# Nanobody mutations against a Bacillaceae XRE family regulator

The site on this XRE family transcriptional regulator from Bacillaceae posed a problem of mixed chemistry. A helix presented small and aliphatic side chains, while the neighbouring loops offered polar groups and positive charges. A binder had to cover the nonpolar surface while leaving the polar groups either paired or in water. All structures and outcomes here were computed, and none was measured in an experiment.

Target sequence: MIRNRLAIVMAEKGIKSVSELQRIIDDKGLSISRRTLDKFYNNKNNNVSYDTLETLCHALDIELHELLALGK

Starting nanobody (VHH) sequence: EVQLQESGGGLVQAGGSLRLSCAASGSIASINRAGWYRQAPGKQREVVAVIVGDRMTAYVDSVKGRFTISRDNAKNTVYLQMNSLKPEDTAVYYCNVVYGDDDNDEEWGKGTLVTVSS

In silico complex, binder last:
Amino acid sequence: MIRNRLAIVMAEKGIKSVSELQRIIDDKGLSISRRTLDKFYNNKNNNVSYDTLETLCHALDIELHELLALGK
Amino acid sequence: EVQLQESGGGLVQAGGSLRLSCAASGSIASINRAGWYRQAPGKQREVVAVIVGDRMTAYVDSVKGRFTISRDNAKNTVYLQMNSLKPEDTAVYYCNVVYGDDDNDEEWGKGTLVTVSS
Repeated sequence: MIRNRLAIVMAEKGIKSVSELQRIIDDKGLSISRRTLDKFYNNKNNNVSYDTLETLCHALDIELHELLALGK
Repeated sequence: EVQLQESGGGLVQAGGSLRLSCAASGSIASINRAGWYRQAPGKQREVVAVIVGDRMTAYVDSVKGRFTISRDNAKNTVYLQMNSLKPEDTAVYYCNVVYGDDDNDEEWGKGTLVTVSS
């Protein structure tokens, strides 16, 4: 099972809302639609693009394994 | 507005289990994220586990496989089941919720002490 770690990364960094994360993304000159961000945050994606993963990792200054992990 | 009360802390030997409860007054159905944080002596408060919506859970690596966060909307309660406890888990544990439109509202519990002896 792939574990979506976005919420825990946000909590670790003191980011409490999708709106705040969107602002961070926008401030870094990056782009994700709010709809895509909400779906990822709520774990509602059936798939996710590499562009989305790259943008989140850059915006949060993390590696991919901190965002998505295999296992329980 | 939401008010939080933790319970279930205490002294337990290593390898033991505890279940923390966080009872919420007010409208827990609007809670977007709930979490458990802990603060060990001399350390900064850090996140342990979060639950987004009803079922999306995530954990820090140090507790993964040992701790389980859950939510019971009928009882307005968030839980943290802590198994295989270690002395390094000793801390004051705080419940946190994020709620309201656009997640602008946050509340913290008063904390419950968990002491794990070797």

Residues are numbered sequentially along each chain, without an antibody numbering scheme. In the starting model, the binder's Val47, Val50, Ala58 and Val60 gathered around the target's Ile8. Its CDR1 reached the target's Ala11 and Ile15, its CDR2 met Tyr41, and its CDR3 lay along Lys16, Ser17 and Ser19. A script chose the mutations, all in the binder, and each variant was compared with the parent, meaning the best design up to that round.

Round 1. Arg33 to Leu in CDR1 was combined with Val50 to Gly in CDR2. The arginine had rested on the target's Ala11 and hydrogen bonded to the backbone of Ile15, while the valine had covered Ala7 and Ile8. The pair was predicted to be severely damaging and was dropped. No reliable binding mode emerged. A hydrogen bond donor and a nonpolar contact had been removed together, so their costs could not be separated.

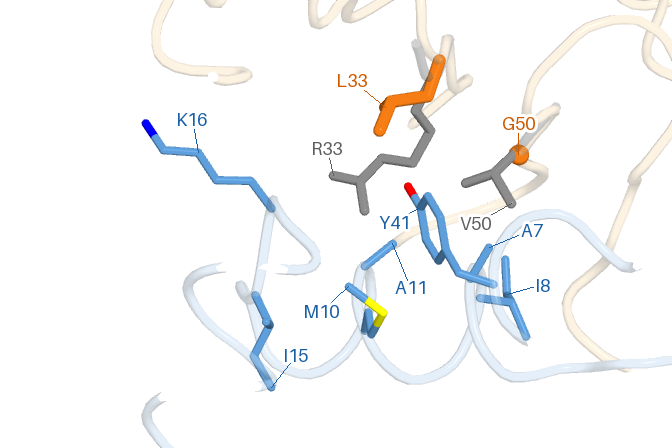
Arg33 to Leu and Val50 to Gly, overlaid on the parent's pose near target Ala7, Ile8, Ala11 and Ile15, with old side chains gray, new ones orange and target residues blue. Throughout, dashed lines are the polar contacts of just the one model drawn; the text follows the consensus of the predictions, so the two can differ.

Round 2. Val50 to Tyr put an aromatic ring where the valine had met the target's Ala7 and Ile8. The prediction was that this was highly damaging, and the parent stayed. The variant could not be placed on the target with confidence, probably because the space against the helix was too shallow for the ring.

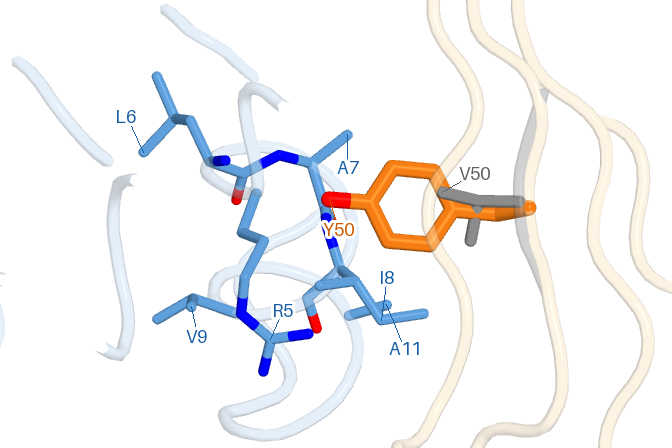
Val50 to Tyr, overlaid on the parent's pose beside target Ala7, Ile8 and Ala11.

Round 3. Ala58 to Ser added a hydroxyl to a CDR2 residue that touched the target's Ile8. This was predicted to be tolerated, with no clear gain, so alanine was retained. Serine kept the Ile8 contact, and the binder's Met56 now also met the target's Asn42. Staying small may have mattered more here than being strictly nonpolar.

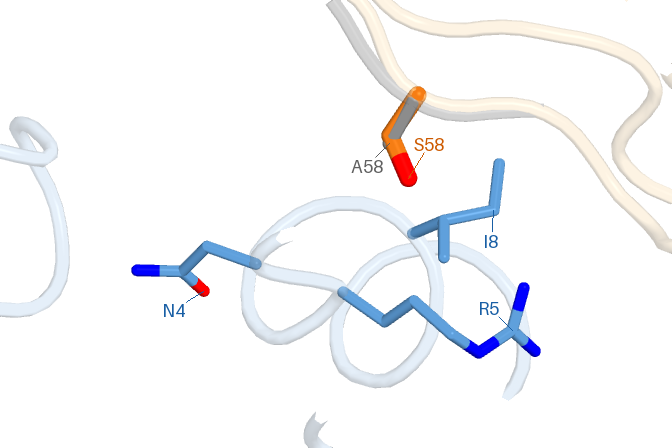
Ala58 to Ser, with target Asn4, Arg5 and Ile8.

Round 4. Val50 to Met offered the target's Ala7 and Ile8 a longer, flexible nonpolar side chain in place of the valine that lay against them. It was predicted to be severely damaging and was discarded. The model found no convincing arrangement of the complex. Hydrophobicity alone seemed insufficient, and the compact shape of valine probably counted too.

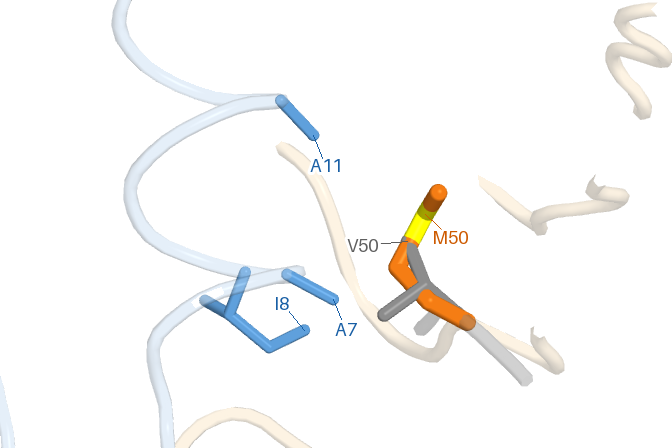
Val50 to Met, with target Ala7, Ile8 and Ala11.

Round 5. Val98 to Ile added one carbon to a CDR3 residue lying against the target's Lys16. The mutation was predicted to be advantageous, and this variant became the parent. Isoleucine touched the same lysine. A lysine has a long hydrocarbon stem below its charged tip, and the larger side chain plausibly covered that stem better while keeping valine's β-branching.

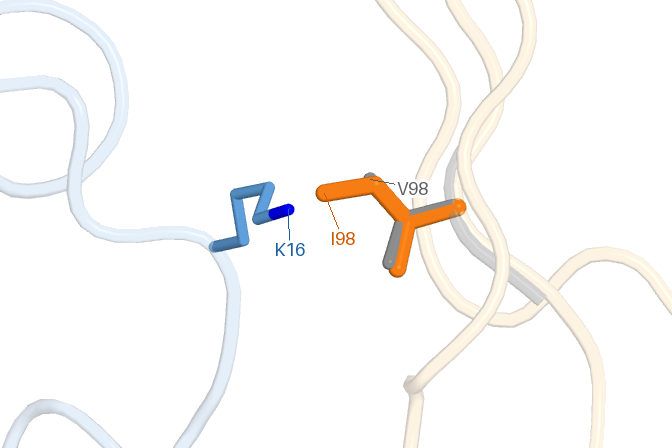
Val98 to Ile, beside target Lys16.

Round 6. Val52 to Pro altered a CDR2 residue that sat against the target's Tyr41. The predicted effect was damaging, and valine stayed. Proline still met Tyr41 and also reached Ala7, so the contacts did not explain the loss. Its constrained backbone and missing amide hydrogen may have suited the loop poorly.

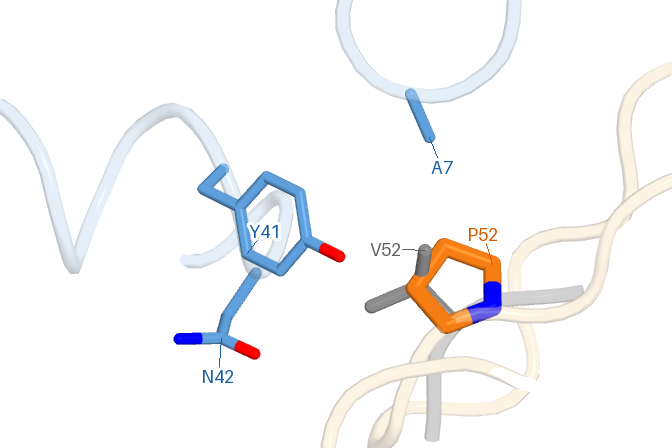
Val52 to Pro, with target Ala7, Tyr41 and Asn42.

Round 7. Glu106 to Met removed a charge from CDR3. In this parent the glutamate both lay against the target's Lys16 and formed a salt bridge with it. The swap was predicted to be highly damaging and was not kept. No dependable pose was obtained. Methionine could offer a similar reach but no negative charge, which suggested that the carboxylate was the important part.

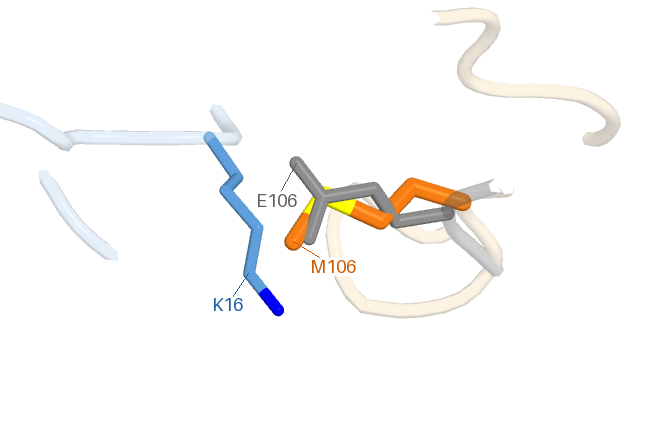
Glu106 to Met, overlaid on the parent's pose beside target Lys16.

Round 8. Ile98 to Thr placed a smaller, polar residue where isoleucine had covered the target's Lys16. Predicted to be severely damaging, it left the parent unchanged. The binder's position on the target became uncertain. Threonine is β-branched like valine and isoleucine, so the order of the three pointed to nonpolar surface as the useful property.

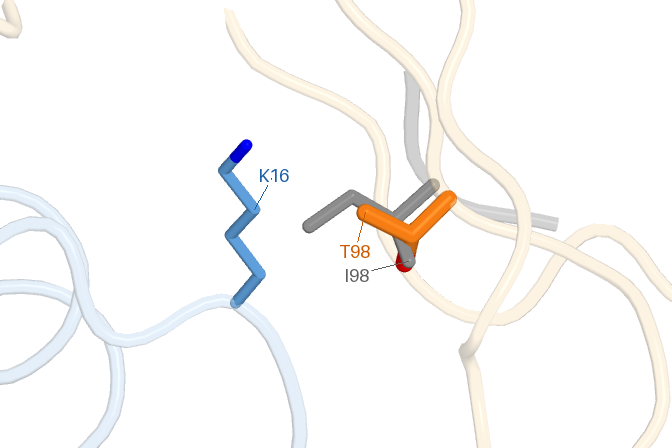
Ile98 to Thr, beside target Lys16.

Round 9. Glu106 to Gly deleted the side chain that had touched the target's Lys16 and paired with its charge. This too was predicted to be highly damaging, and glutamate remained. Again there was no trustworthy model of the complex. Glycine may also have loosened the loop, but the simplest reading of both substitutions was that an acid was needed near the lysine.

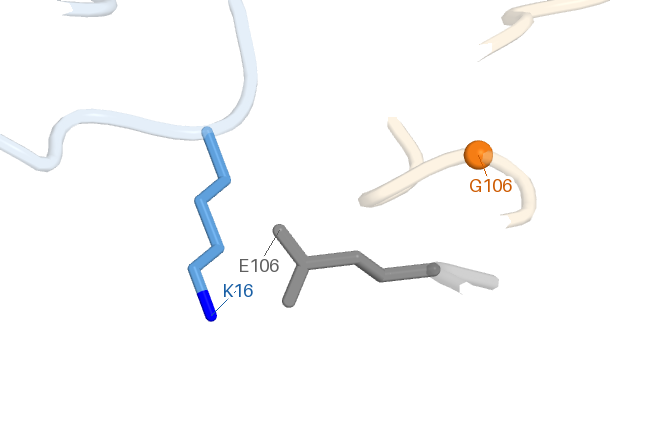
Glu106 to Gly, beside target Lys16.

Round 10. Met56 to Tyr in CDR2 came with Asp101 to Glu in CDR3. The methionine had touched the target's Asn43, whereas the aspartate had no persistent partner. Together they were predicted to be advantageous, and both entered the parent. Tyr56 lay against the target's Asn4 and Asn43 and hydrogen bonded to the Asn4 backbone, while the binder's Asp61 gained a salt bridge to the target's Arg3. Glu101 still made no lasting contact. The tyrosine's hydrogen bond offered a plausible reason, but neither mutation was tested alone.

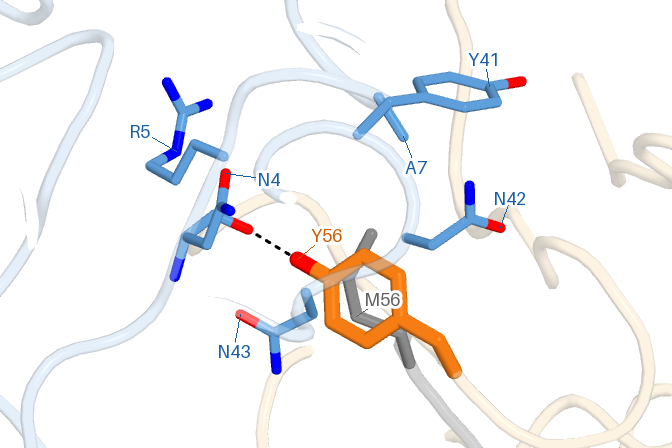
Met56 to Tyr, with target Asn4, Tyr41, Asn42 and Asn43.

Round 11. Val50 to Arg was paired with Tyr56 to Thr. The valine had covered the target's Ala7 and Ile8, and the tyrosine had engaged Asn4 and Asn43. The combination was predicted to be severely damaging and was set aside. It yielded no credible pose. A long, charged residue facing a nonpolar patch was the likelier cause, given the earlier results at position 50, although threonine could have contributed.

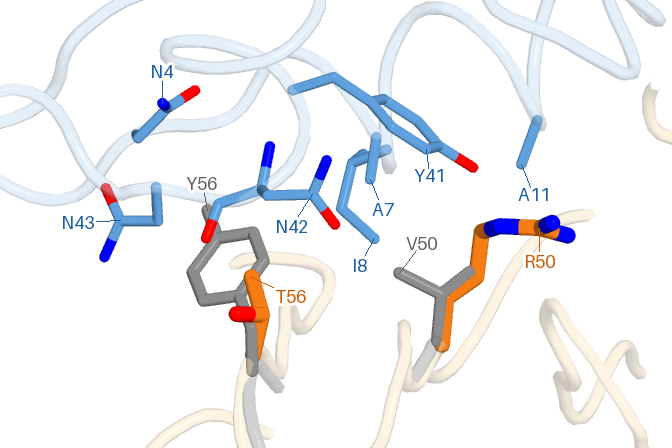
Val50 to Arg and Tyr56 to Thr, overlaid on the parent's pose near target Asn4, Ala7, Ile8 and Asn43.

Round 12. Tyr56 to Asn replaced the ring that touched the target's Asn4 and Asn43 and bonded to the Asn4 backbone. The prediction was that it was tolerated, about level with the parent, which was kept. Asparagine bonded to the backbone of the target's Tyr41 instead. The binder's Asp61 switched from the target's Arg3 to Arg5, and its Glu106 regained a salt bridge to Lys16 that this parent lacked. The new interactions may have offset those lost.

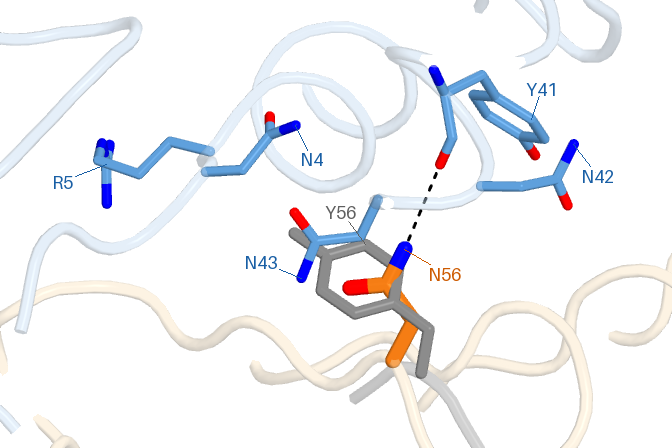
Tyr56 to Asn, with target Asn4, Tyr41 and Asn43.

Round 13. Val50 to Leu and Val52 to Asn changed two CDR2 valines, the first on the target's Ala7 and Ile8 and the second on Tyr41. The double mutation was predicted to be damaging and was not adopted. Leu50 kept both contacts, and Asn52 stayed against Tyr41 and bonded to its backbone. The binder's Glu106 paired with the target's Lys16, but its Val47 lost touch with Glu12. The bulkier leucine may have nudged the binder away from the helix, though asparagine's share was unknown.

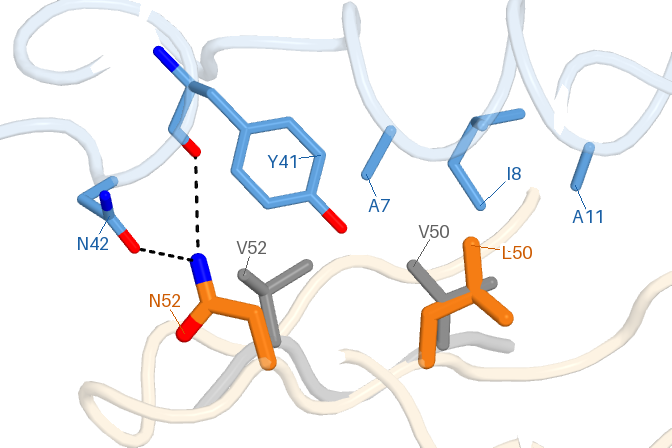
Val50 to Leu and Val52 to Asn, with target Ala7, Ile8 and Tyr41.

Round 14. Arg33 to Ser shortened the residue that lay on the target's Ala11 and bonded to the Ile15 backbone. On its own, this was predicted to be highly damaging, so arginine stayed. Serine made neither contact and only grazed the target's Tyr41. The binder's Ile98 also came off the target's Lys16, although Glu106 formed its salt bridge. Arginine's reach and hydrogen bond probably helped to seat the neighbouring CDR3 as well.

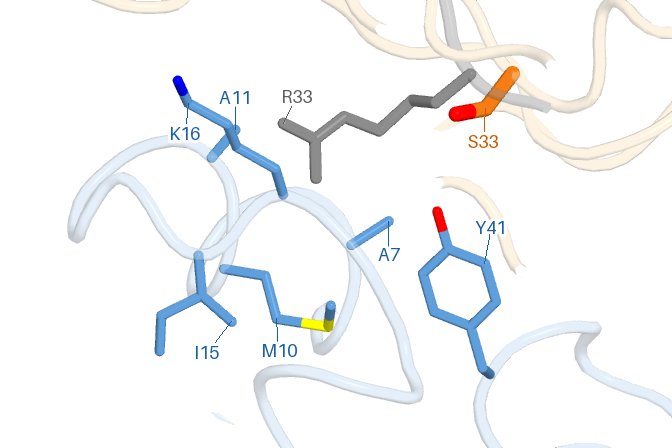
Arg33 to Ser, with target Ala11, Ile15, Lys16 and Tyr41.

Round 15. Tyr59 to Leu changed a CDR2 residue that only brushed the target's Arg3 and Ile8. It was predicted to be tolerated and essentially neutral, and tyrosine was retained. Leucine made the same faint contacts, consistent with a side chain that contributed little to the interface.

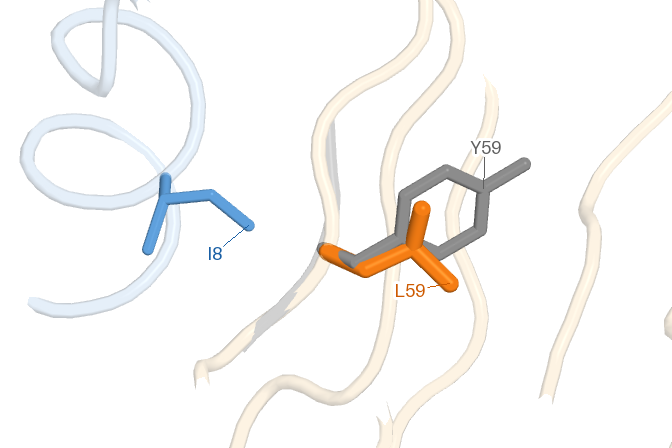
Tyr59 to Leu, near target Ile8.

Round 16. Tyr56 to Gln put a flexible amide in place of the ring that engaged the target's Asn4 and Asn43. This was predicted to be tolerated without improving on the parent, so Tyr56 remained. Glutamine touched the target's Asn43 and bonded to the backbones of Tyr41 and Asn43. The binder's Glu106 paired with the target's Lys16, while its Asp61 lost Arg3. Position 56 appeared able to use several backbone partners, with no need for an aromatic ring.

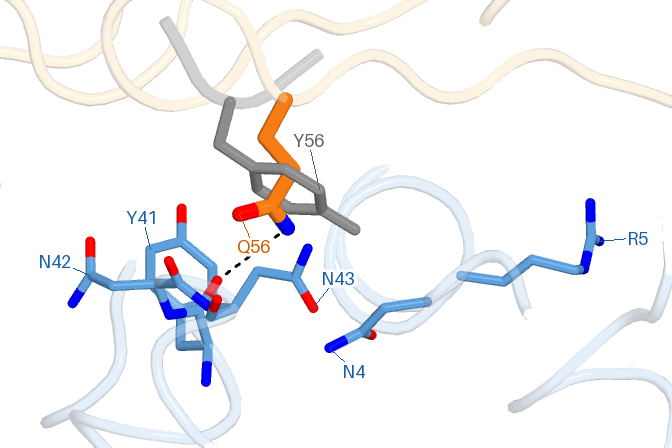
Tyr56 to Gln, with target Asn4, Tyr41 and Asn43.

Round 17. Arg33 to Pro was made together with Val52 to Ile. The arginine had held the target's Ala11 and Ile15, and the valine had met Tyr41. The variant was predicted to be severely damaging and was dropped. Pro33 made only glancing contact with the target's Lys16 and Tyr41. Ile52 touched Ala7 and Tyr41, and the binder's Glu106 paired with Lys16. Round 14 suggested that losing arginine was enough to explain this, leaving the effect of isoleucine unresolved.

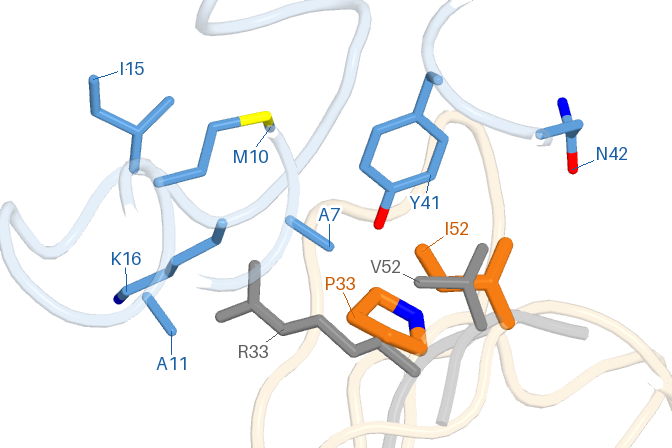
Arg33 to Pro and Val52 to Ile, with target Ala7, Ala11, Ile15 and Tyr41.

Round 18. Arg33 to Trp and Tyr56 to Leu replaced two residues that bonded to the target's backbone, at Ile15 and Asn4 respectively. The predicted result was highly damaging, and neither was carried forward. No well-defined complex was modelled. Tryptophan's rigid bulk probably could not reproduce arginine's reach, and leucine had no side-chain hydrogen bond to offer, but the two effects were not separable.

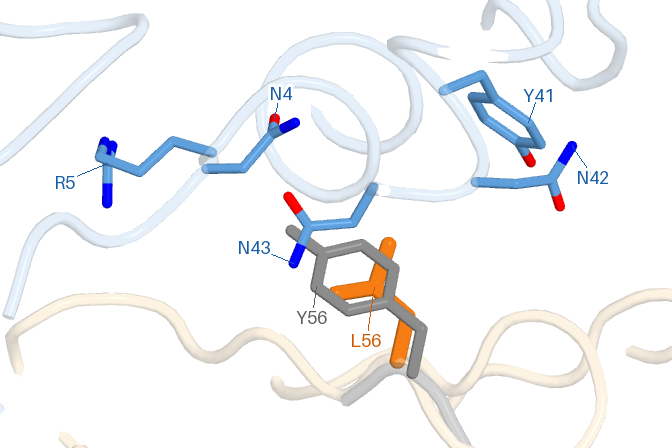
Tyr56 to Leu, with target Asn4, Tyr41 and Asn43.

Round 19. Asn104 to Pro altered a CDR3 residue that had only skimmed the target's Lys16. The mutation was predicted to be advantageous and was kept. Proline settled against the target's Lys16, Ser17 and Glu20. The binder's Glu101 now used its backbone to hydrogen bond to the target's Ser17, and also bonded to the backbones of Val18 and Ser19. Proline likely stiffened the loop in a shape that fitted the start of this helix, where free backbone amides suit an acidic side chain.

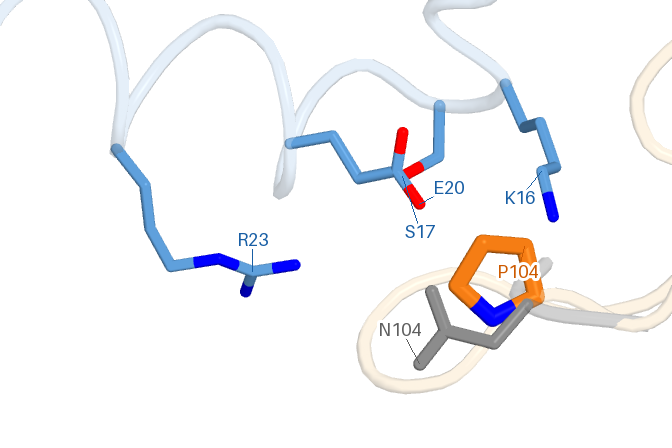
Asn104 to Pro, with target Lys16, Ser17, Glu20 and Arg23.

The best design overall came from round 19 and carried Met56 to Tyr, Val98 to Ile, Asp101 to Glu and Asn104 to Pro. It was predicted to be far better than the start, although confidence in its modelled interface was only moderate.

Final nanobody sequence: EVQLQESGGGLVQAGGSLRLSCAASGSIASINRAGWYRQAPGKQREVVAVIVGDRYTAYVDSVKGRFTISRDNAKNTVYLQMNSLKPEDTAVYYCNVIYGEDDPDEEWGKGTLVTVSS

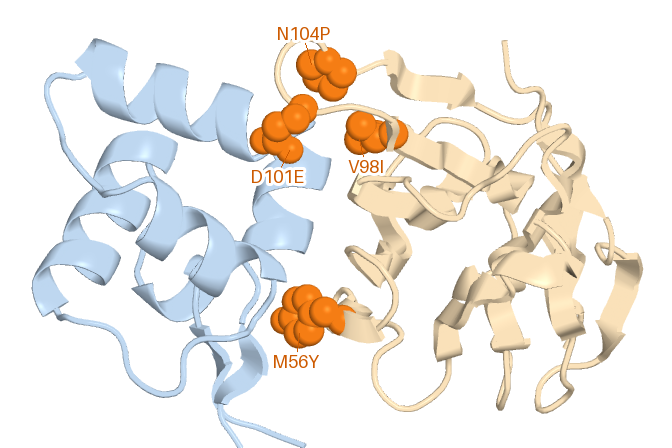
The whole final complex, with the target pale blue, the binder pale orange and side chains that differ from the start as orange spheres.

The predictions favored compact nonpolar residues over the target's Ala7 and Ile8. Binder position 50 did best as valine, supported by Val47, Val60 and alanine or serine at 58. Tyrosine and methionine at 50 were strongly disfavored. Valine also remained the choice at 52, against the target's Tyr41, where proline fared worse. Arg33 was favored for spanning the target's Ala11 and bonding to the Ile15 backbone, and every variant without it did far worse.

Around the target's Lys16, the predictions favored a nonpolar residue at binder position 98, with isoleucine ahead of valine and threonine to be avoided. They also favored keeping Glu106, even though its salt bridge came and went between models. Pro104 was preferred in CDR3, and with it Glu101 engaged the target's Ser17 to Ser19 and formed a salt bridge with Arg34. There was more freedom at binder position 59, which accepted leucine, and at 56, where tyrosine, asparagine and glutamine each found a hydrogen bond to the target's backbone.